Engineer: The target is tRNA(adenine(34)) deaminase from an unclassified Spiroplasma, possibly one domain of it: MDYFKELYNLLDNCDKSQDIPVSALLVNSNSEIVAKSYNTRKLNNNISEHAEINVINELISNISYQNLSEYTLYTTLKPCTMCTGAIEQVKIRKVFYYVENKFNTYESPNIEYIHLRNEKNIDLYVKKLQNCFKKLR

The starting antibody Fv, with heavy (HC) and light (LC) chains each numbered sequentially, is: VH: QVQLVQSGAEVKKPGASVKVSCKASGYTFGAHAISWVRQAPGQGLEWMGWIIDQYVLTNYAQKLQGRVTMTTDTSTSTAYMELRSLRSDDTAVYYCARAGKKRGFRLDLWGRGTLVTVSS VL: DIQMTQSPSSVSASVGDRVTITCRASQGIDDYLAWYQQKPGKAPKLLIYAADNLQSGVPSRFSGSGSGTDFTLTISSLQPEDFATYYCQQLDDMPFTFGGGTKVEIK

The two are predicted to dock like this:
């Protein structure tokens, strides 16, 4: 299962609304992708619609259960403080990410953060991110 | 006052290293990339690379890969460029410049430059 | 690397003249092109971004045009303070390369 390929393929969904390209996956204990989403903050004019919150809400809606401690979050950009709060609330304990974001300074002591340092994947994602910023009016 | 203030001129021997500083003031430092551009005497401009403090990202021109390191100190709003294994053809004025956040990363604010002279 | 070919390398002109400088990219760069002015002993100054947008504080006698591979900087009526070297820079793909420069000199 190539989690980065799935994350990368979602990013184009952010283009129409000029949302910052961020995507997220939830993975179960069998390493299966069970939910996936992307940033829709500008699309729906809702400040809480970050990729991480969207994917959490998608899974909760599908399974009608809010304890996600057996699930792992993968995201392209490190979660912000708001999203970290949501992640804690549903008891996700492991978060994988590709690109750092220093403007989100809070790290939860209850979450293990794993920075995926695959250079090829980071380069591909960074190009999407920079391309979005390049096009902003 | 929005400005980039660079460290002073340096004279180095071949094989040494130089580290040039670029202190930003008057704007939110980490949100903009800082580019480094050099200009040899009587020559044109050469883009060396950049650093984006917010995302901890660097990209270097391929010809300089392995010899250059760009870093930041967020607490002092300062960017650094270190060039190692200096050669005489590294003699140049080294500029830091802020990349704009919109419409193609144009270099809208420049430091005054730092002359680095490499002579045996 | 995207190569930027700037022409002419120099031009002699008089105050009041119309001056045209061109840049050609080795591949399409859409409108991701900036123009800079540099006077001796000074840092470059941004004039034009995104091919045809005038930077704040730059006189309206400066204008830019083009997209794709061919770009032009025009000074409609040259002033004494415009004698300088002008550079284009592509901002489409790294490394963000500059043209070789055009020196505008007094005739």
């Amino acid at each position: 299962m190539d989690y980065f390929k799935e994350l990368y393929n979602l990013l184009d969904n952010c283009d129409k609304s000029q949302d910052i390209p961020v995507s997220a996956l939830l993975v179960n204990s069998n390493s299966e992708i069970v939910a996936k989403s992307y940033n829709t903050r500008k699309l729906n004019n809702n400040i809480s619609e970050h990729a991480e919150i969207n994917v959490i809400n998608e899974l909760i809606s599908n399974i009608s259960y809010q304890n996600l401690s057996e699930y792992t979050l993968y995201t392209t950009l490190k979660p912000c403080t708001m999203c970290t709060g949501a992640i804690e609330q549903v008891k996700i304990r492991k978060v994988f990410y590709y690109v750092e974001n220093k403007f989100n300074t809070y790290e939860s002591p209850n979450i293990e953060y794993i920075h995926l340092r695959n250079e090829k994947n980071i380069d591909l994602y960074v190009k999407k991110l920079q391309n979005c910023f390049k096009k902003l009016r | 006052q929005v400005q980039l203030v660079q460290s002073g001129a340096e004279v180095k021997k071949p094989g040494a290293s130089v580290k040039v500083s670029c202190k930003a003031s008057g704007y939110t430092f980490g949100a903009h990339a800082i580019s480094w551009v050099r200009q040899a005497p009587g020559q044109g401009l050469e883009w060396m690379g950049w650093i984006i403090d917010q995302y901890v990202l660097t990209n270097y021109a391929q010809k300089l890969q392995g010899r250059v390191t760009m870093t930041t100190d967020t607490s002092t709003s300062t960017a650094y460029m270190e060039l190692r294994s200096l050669r005489s053809d590294d003699t140049a004025v080294y500029y830091c410049a802020r990349a704009g956040k919109k419409r193609g990363f144009r270099l809208d604010l420049w430091g005054r430059g730092t002359l680095v002279t490499v002579s045996s | 690397d995207i190569q930027m070919t700037q022409s002419p390398s120099s031009v002699s002109a008089s105050v009041g003249d119309r001056v045209t400088i061109t840049c050609r990219a080795s591949q399409g760069i859409d409108d991701y092109l900036a123009w800079y002015q540099q006077k001796p002993g000074k840092a470059p100054k941004l004039l034009i971004y995104a091919a045809d947008n005038l930077q704040s504080g730059v006189p309206s006698r400066f204008s830019g045009s083009g997209s794709g591979t061919d770009f032009t900087l025009t000074i409609s009526s040259l002033q004494p303070e415009d004698f300088a070297t002008y550079y284009c820079q592509q901002l489409d793909d790294m490394p963000f390369t500059f043209g070789g420069g055009t020196k505008v000199e007094i005739k």

Analyst: All structures and binding changes here are computed, not measured.

Engineer: What does HC Trp50→Ile + Asp53→Gln do in CDR-H2?

Analyst: The starting design has no reliable placement on the target, so neither residue has assignable contacts. Predicted binding is reduced. The variant is equally unsettled, leaving the cause unclear.

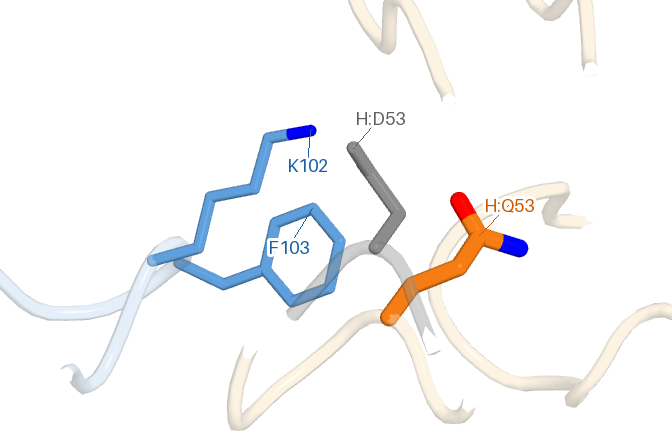
HC Asp53→Gln near target Lys102 and Phe103, with the old side chain gray, the new orange and target residues blue. These views use one predicted model apiece and draw its polar contacts as dashes; the text follows the consensus of the predictions, so the two can differ.

Engineer: And HC Gln54→Phe, next door?

Analyst: Gln54's partners are also unknown. Trading its amide for a ring reduces predicted binding, with no dependable structure to explain why.

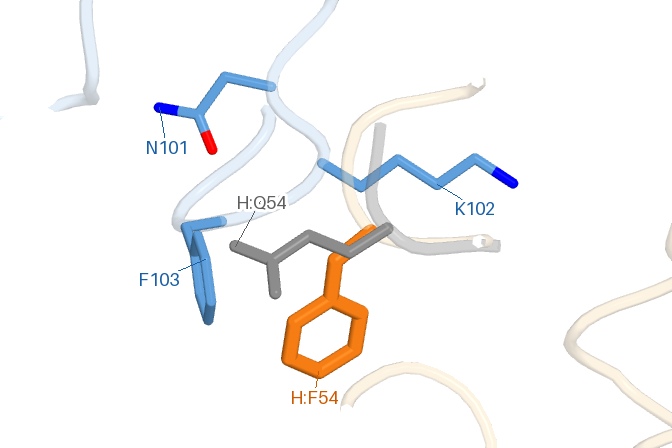
HC Gln54→Phe with target Asn101, Lys102 and Phe103.

Engineer: What about HC Phe105→Leu in CDR-H3?

Analyst: The ring has no established contacts. With the smaller leucine, predicted binding is reduced and placement remains uncertain.

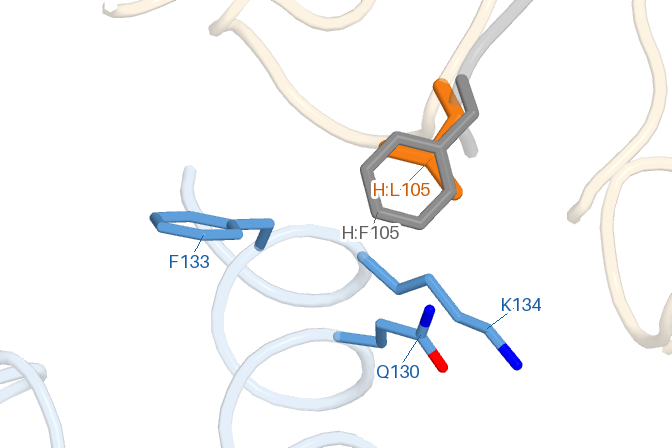
HC Phe105→Leu with target Gln130, Phe133 and Lys134.

Engineer: How does HC Tyr55→Ile + Phe105→Tyr fare?

Analyst: Neither original ring can be placed, in CDR-H2 or CDR-H3. The pair reduces predicted binding, and their effects cannot be separated.

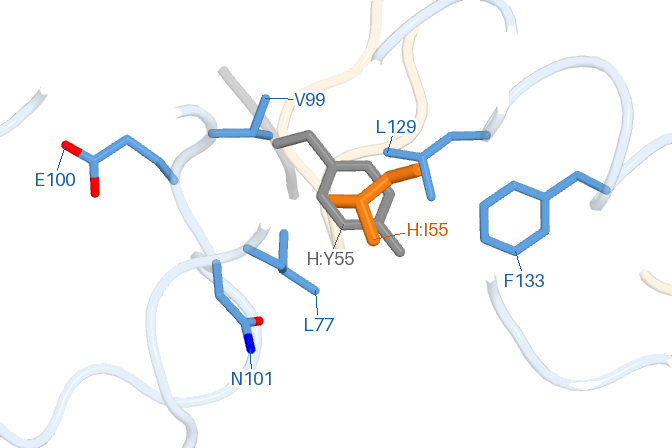
HC Tyr55→Ile with target Leu77, Val99, Glu100, Asn101, Leu129 and Phe133.

Engineer: And HC Asp53→Thr alone?

Analyst: Asp53 still has no identifiable partner. Predicted binding is reduced. Losing the negative charge may matter, but no trustworthy contacts show it. The starting design stays.

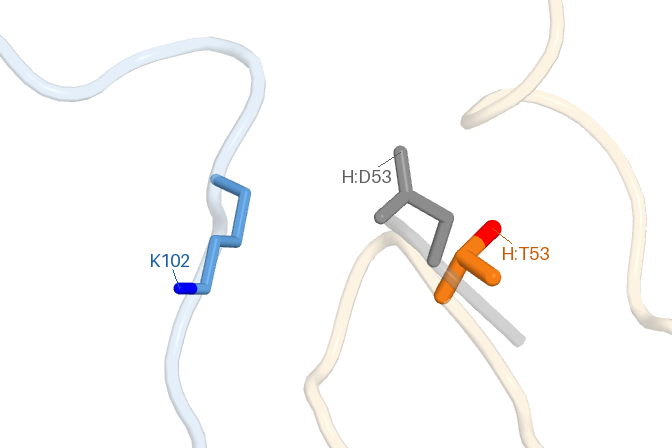
HC Asp53→Thr with target Lys102.

Engineer: What happens with HC Lys102→Arg in CDR-H3?

Analyst: The lysine's contacts are undefined. This step improves predicted binding and gives the best design so far. The antibody now settles convincingly, with HC Arg102 lying against Leu136 and Arg137 at the target's C-terminus and hydrogen-bonding to Arg137's backbone. Both side chains are positive, so arginine's reach and broader hydrogen-bonding group probably make the difference.

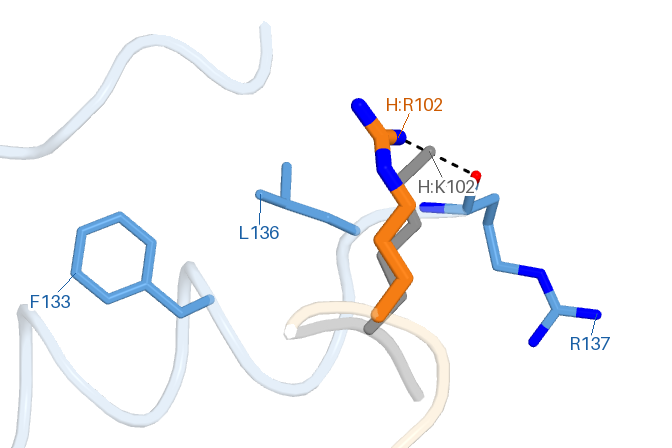
HC Lys102→Arg with target Phe133, Leu136 and Arg137.

Engineer: On that design, what does HC Phe105→Tyr do?

Analyst: Phe105 rests against target Phe133 and Lys134, in a helix. Predicted binding is greatly reduced, and the placement becomes unreliable. The added hydroxyl may lack room or a polar partner.

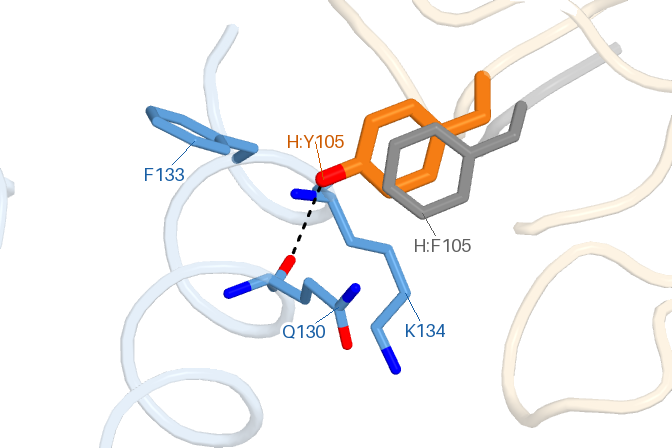
HC Phe105→Tyr with target Gln130, Phe133 and Lys134.

Engineer: What about HC Gly30→Arg + Asp53→Asn?

Analyst: Gly30, in CDR-H1, grazes target Phe103, while Asp53 forms a salt bridge with target Lys102. Together the mutations sharply reduce predicted binding, leaving no clear pose. Neutral asparagine cannot keep that bridge, though the bulky arginine could also contribute.

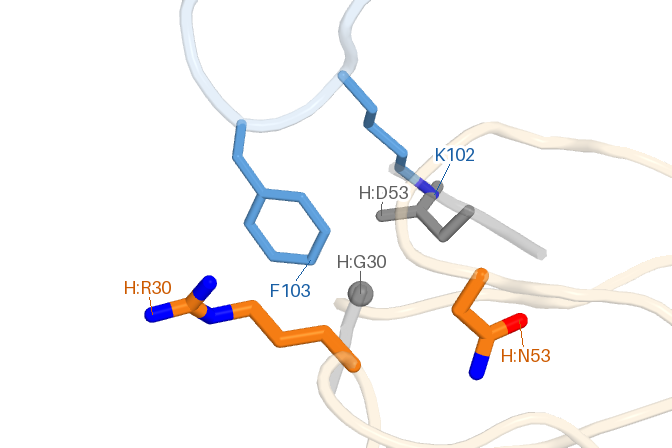
HC Gly30→Arg + Asp53→Asn with target Lys102 and Phe103.

Engineer: And HC Asp53→His + Arg102→Gln?

Analyst: These residues supply the bridge to target Lys102 and the contacts with target Leu136 and Arg137. Predicted binding is greatly reduced. The pose becomes uncertain, perhaps because two anchors change at once.

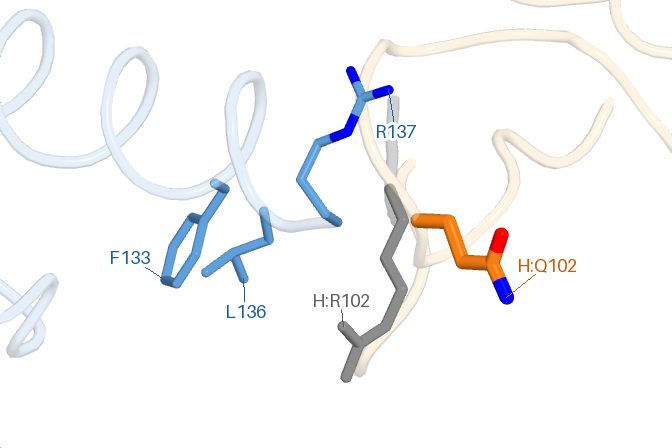
HC Arg102→Gln, laid onto the earlier design's pose, with target Phe133, Leu136 and Arg137.

Engineer: How does LC Asp31→Phe + Leu91→Ile fare?

Analyst: Asp31 in CDR-L1 brushes target Arg137, and Leu91 in CDR-L3 brushes target Lys134. Predicted binding is reduced by a wide margin, with no credible placement. Such light contacts explain little, although removing an acid near arginine could cost attraction.

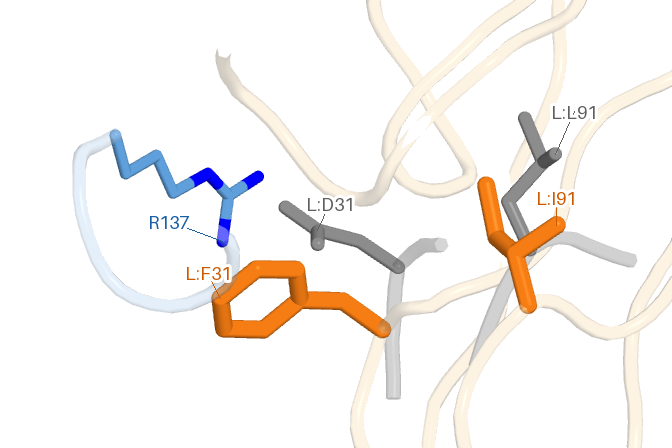
LC Asp31→Phe + Leu91→Ile with target Arg137.

Engineer: What about HC Ile52→Arg + Gly104→Gln?

Analyst: Ile52 in CDR-H2 just reaches target Gln130, and Gly104 in CDR-H3 shares a backbone-to-backbone hydrogen bond with target Lys134. The pair strongly reduces predicted binding. No reliable pose remains, and either larger side chain might crowd the helix.

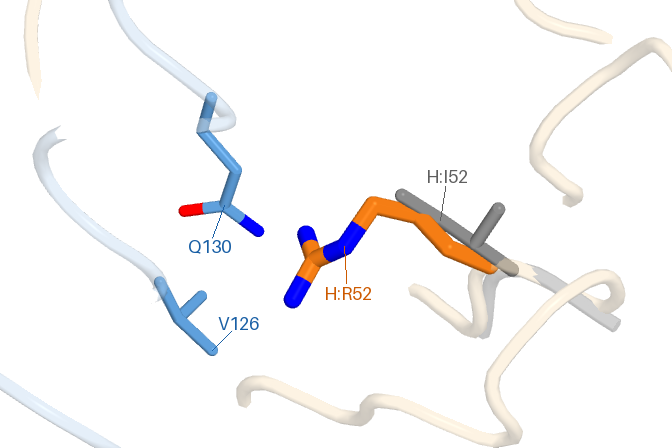
HC Ile52→Arg, laid onto the earlier design's pose, with target Val126 and Gln130.

Engineer: And HC Lys101→Met + Arg103→Lys in CDR-H3?

Analyst: Lys101 skims target Phe133. Arg103 bonds backbone-to-backbone with target Leu136 and lies against target Arg137, bringing like charges close. Predicted binding is improved, and both mutations carry forward. HC Met101 packs against the phenylalanine, while HC Lys103 keeps the bond and packing without the close charge pairing. Better nonpolar contact, less repulsion or both could be responsible.

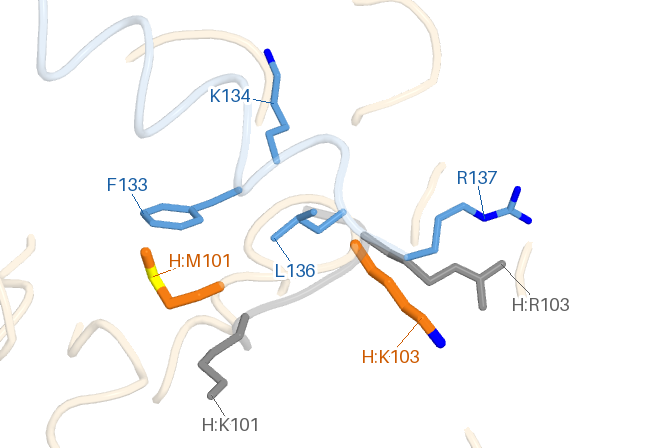
HC Lys101→Met + Arg103→Lys with target Phe133, Lys134, Leu136 and Arg137.

Engineer: What does HC Asp53→Pro do?

Analyst: Asp53 still pairs with target Lys102. Predicted binding is greatly reduced. Proline scarcely meets that lysine, and two hydrogen bonds vanish: HC Thr74 to target Lys102, and HC Gly104 to target Lys134. Proline may distort the loop, but every replacement tried here removes the negative charge, suggesting a shared cause.

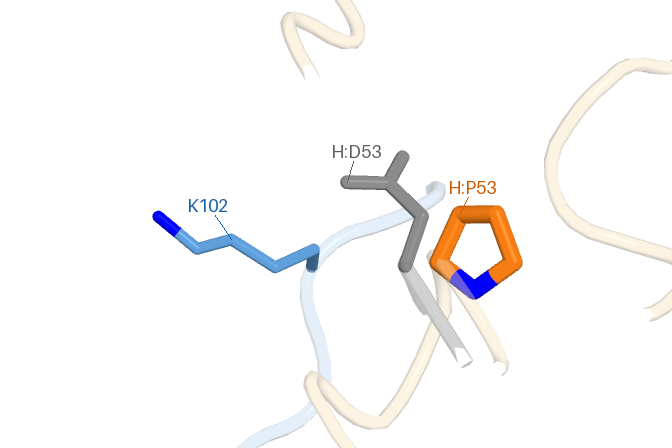
HC Asp53→Pro with target Lys102.

Engineer: How about HC Lys103→Gly + LC Met94→Thr?

Analyst: HC Lys103 holds its backbone bond to target Leu136 and packs against target Arg137. LC Met94, in CDR-L3, lightly touches target Gln130. The step improves predicted binding, making this the best design so far.

Glycine keeps the backbone bond but gives up the packing, and threonine's contact stays slight. HC Trp50 gains packing with target Val126 and a hydrogen bond to target Gln130, while HC Gly104 and Phe105 lose their hold on target Lys134. Removing a positive charge or letting the loops resettle may help, but neither mutation is isolated.

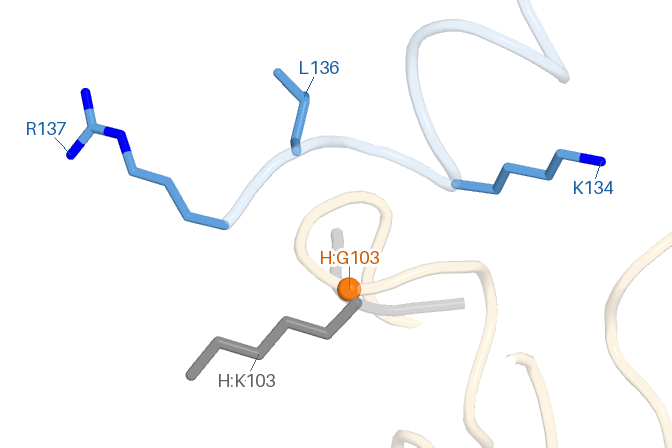
HC Lys103→Gly with target Lys134, Leu136 and Arg137.

Engineer: And HC Asn59→Asp + Gly104→Lys?

Analyst: Asn59 in CDR-H2 hydrogen-bonds to target Gln130, and Gly104 grazes target Phe133 and Lys134. Predicted binding is reduced. The aspartate only brushes target Lys127 and Gln130, and the new lysine only brushes target Lys134. HC Phe105 regains target Lys134 but loses Gln130, and HC Trp50 loses both recent contacts. The weakened network around target Gln130 is a plausible cause, as is the added positive charge.

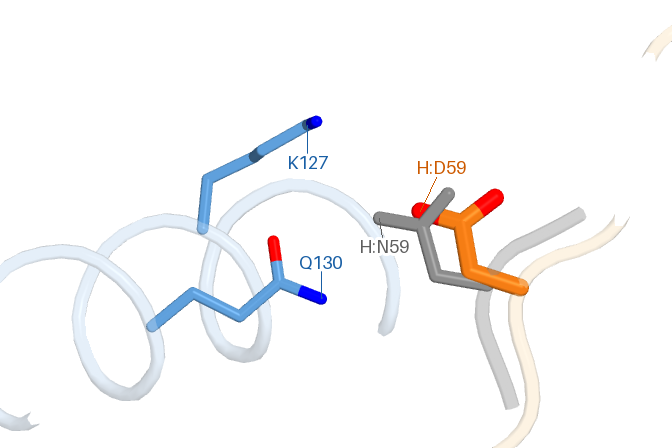
HC Asn59→Asp with target Lys127 and Gln130.

Engineer: What about HC Arg106→Glu in CDR-H3?

Analyst: Arg106 makes no lasting contact with the target. Reversing its charge improves predicted binding, and the mutation is kept. Glutamate only just reaches target Arg137, but HC Phe105 now packs against target Lys134, and LC Ala50 against target Arg137. A less positive loop probably suits this basic stretch.

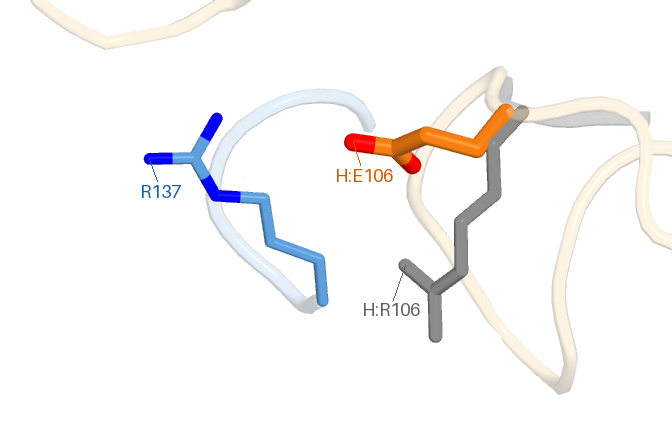
HC Arg106→Glu with target Arg137.

Engineer: And LC Asp93→Phe in CDR-L3?

Analyst: Asp93 forms a salt bridge with target Lys127. Predicted binding is greatly reduced. Phenylalanine finds no stable partner and the antibody shifts. HC Tyr55 trades target Asn101 for Leu129, HC Leu57 meets target Ile122, and LC Asp31 pairs with target Lys134. HC Ala31 loses target Phe103, and HC Trp50 its bond to target Gln130. The original bridge likely helps fix the orientation.

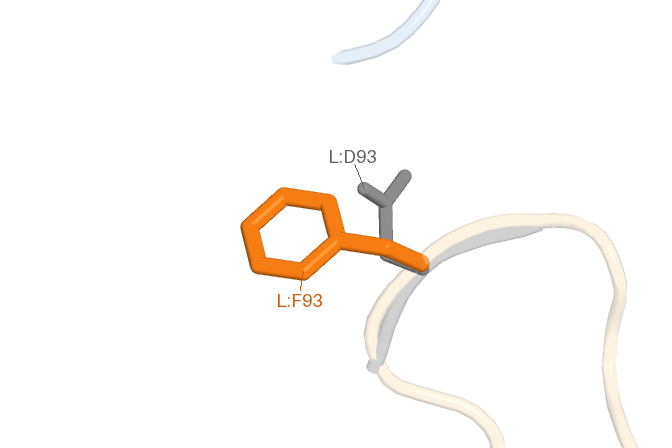
LC Asp93→Phe, with the old binder laid onto the new pose and no target residue close enough to draw.

Engineer: Which design is best overall?

Analyst: The one carrying HC Lys101→Met + Lys102→Arg + Arg103→Gly + Arg106→Glu + LC Met94→Thr. Predicted binding is greatly improved over the start, with a confidently modelled interface. Its sequence is: VH: QVQLVQSGAEVKKPGASVKVSCKASGYTFGAHAISWVRQAPGQGLEWMGWIIDQYVLTNYAQKLQGRVTMTTDTSTSTAYMELRSLRSDDTAVYYCARAGMRGGFELDLWGRGTLVTVSS VL: DIQMTQSPSSVSASVGDRVTITCRASQGIDDYLAWYQQKPGKAPKLLIYAADNLQSGVPSRFSGSGSGTDFTLTISSLQPEDFATYYCQQLDDTPFTFGGGTKVEIK

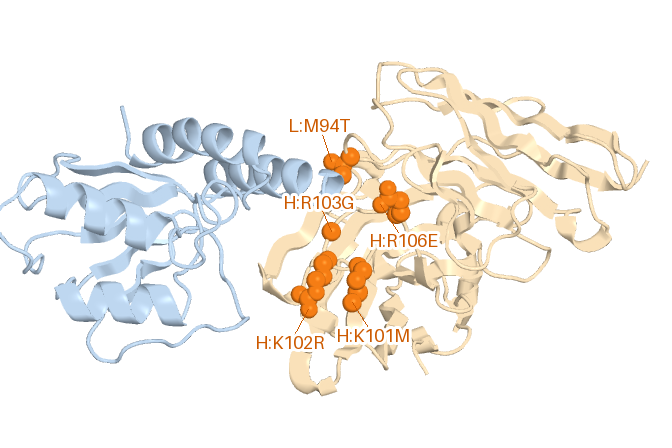
The final complex, target pale blue and binder pale orange, with side chains that differ from the start as orange spheres.

Engineer: What does this target want from a binder?

Analyst: The predictions favor acids facing its basic residues: HC Asp53 at target Lys102, and LC Asp93, Asp92 and Asp31 at target Lys127, Lys134 and Arg137, respectively.

They also favor aromatic and nonpolar packing. HC Phe105, Tyr55 and Ile52 meet target Phe133, while HC Trp50 and Leu57 cover target Val126. Polar groups complete the fit, with HC Trp50 and Asn59 bonding to target Gln130, and HC Gln54 to target Asn101 and Lys102. Several of these positions are never varied alone, so their individual importance is inferred.

In CDR-H3, the predictions favor arginine at HC 102 but less positive charge around it. They disfavor removing the acid at HC 53 or LC 93, swapping HC Phe105 for leucine or tyrosine and, less certainly, enlarging HC Gly104.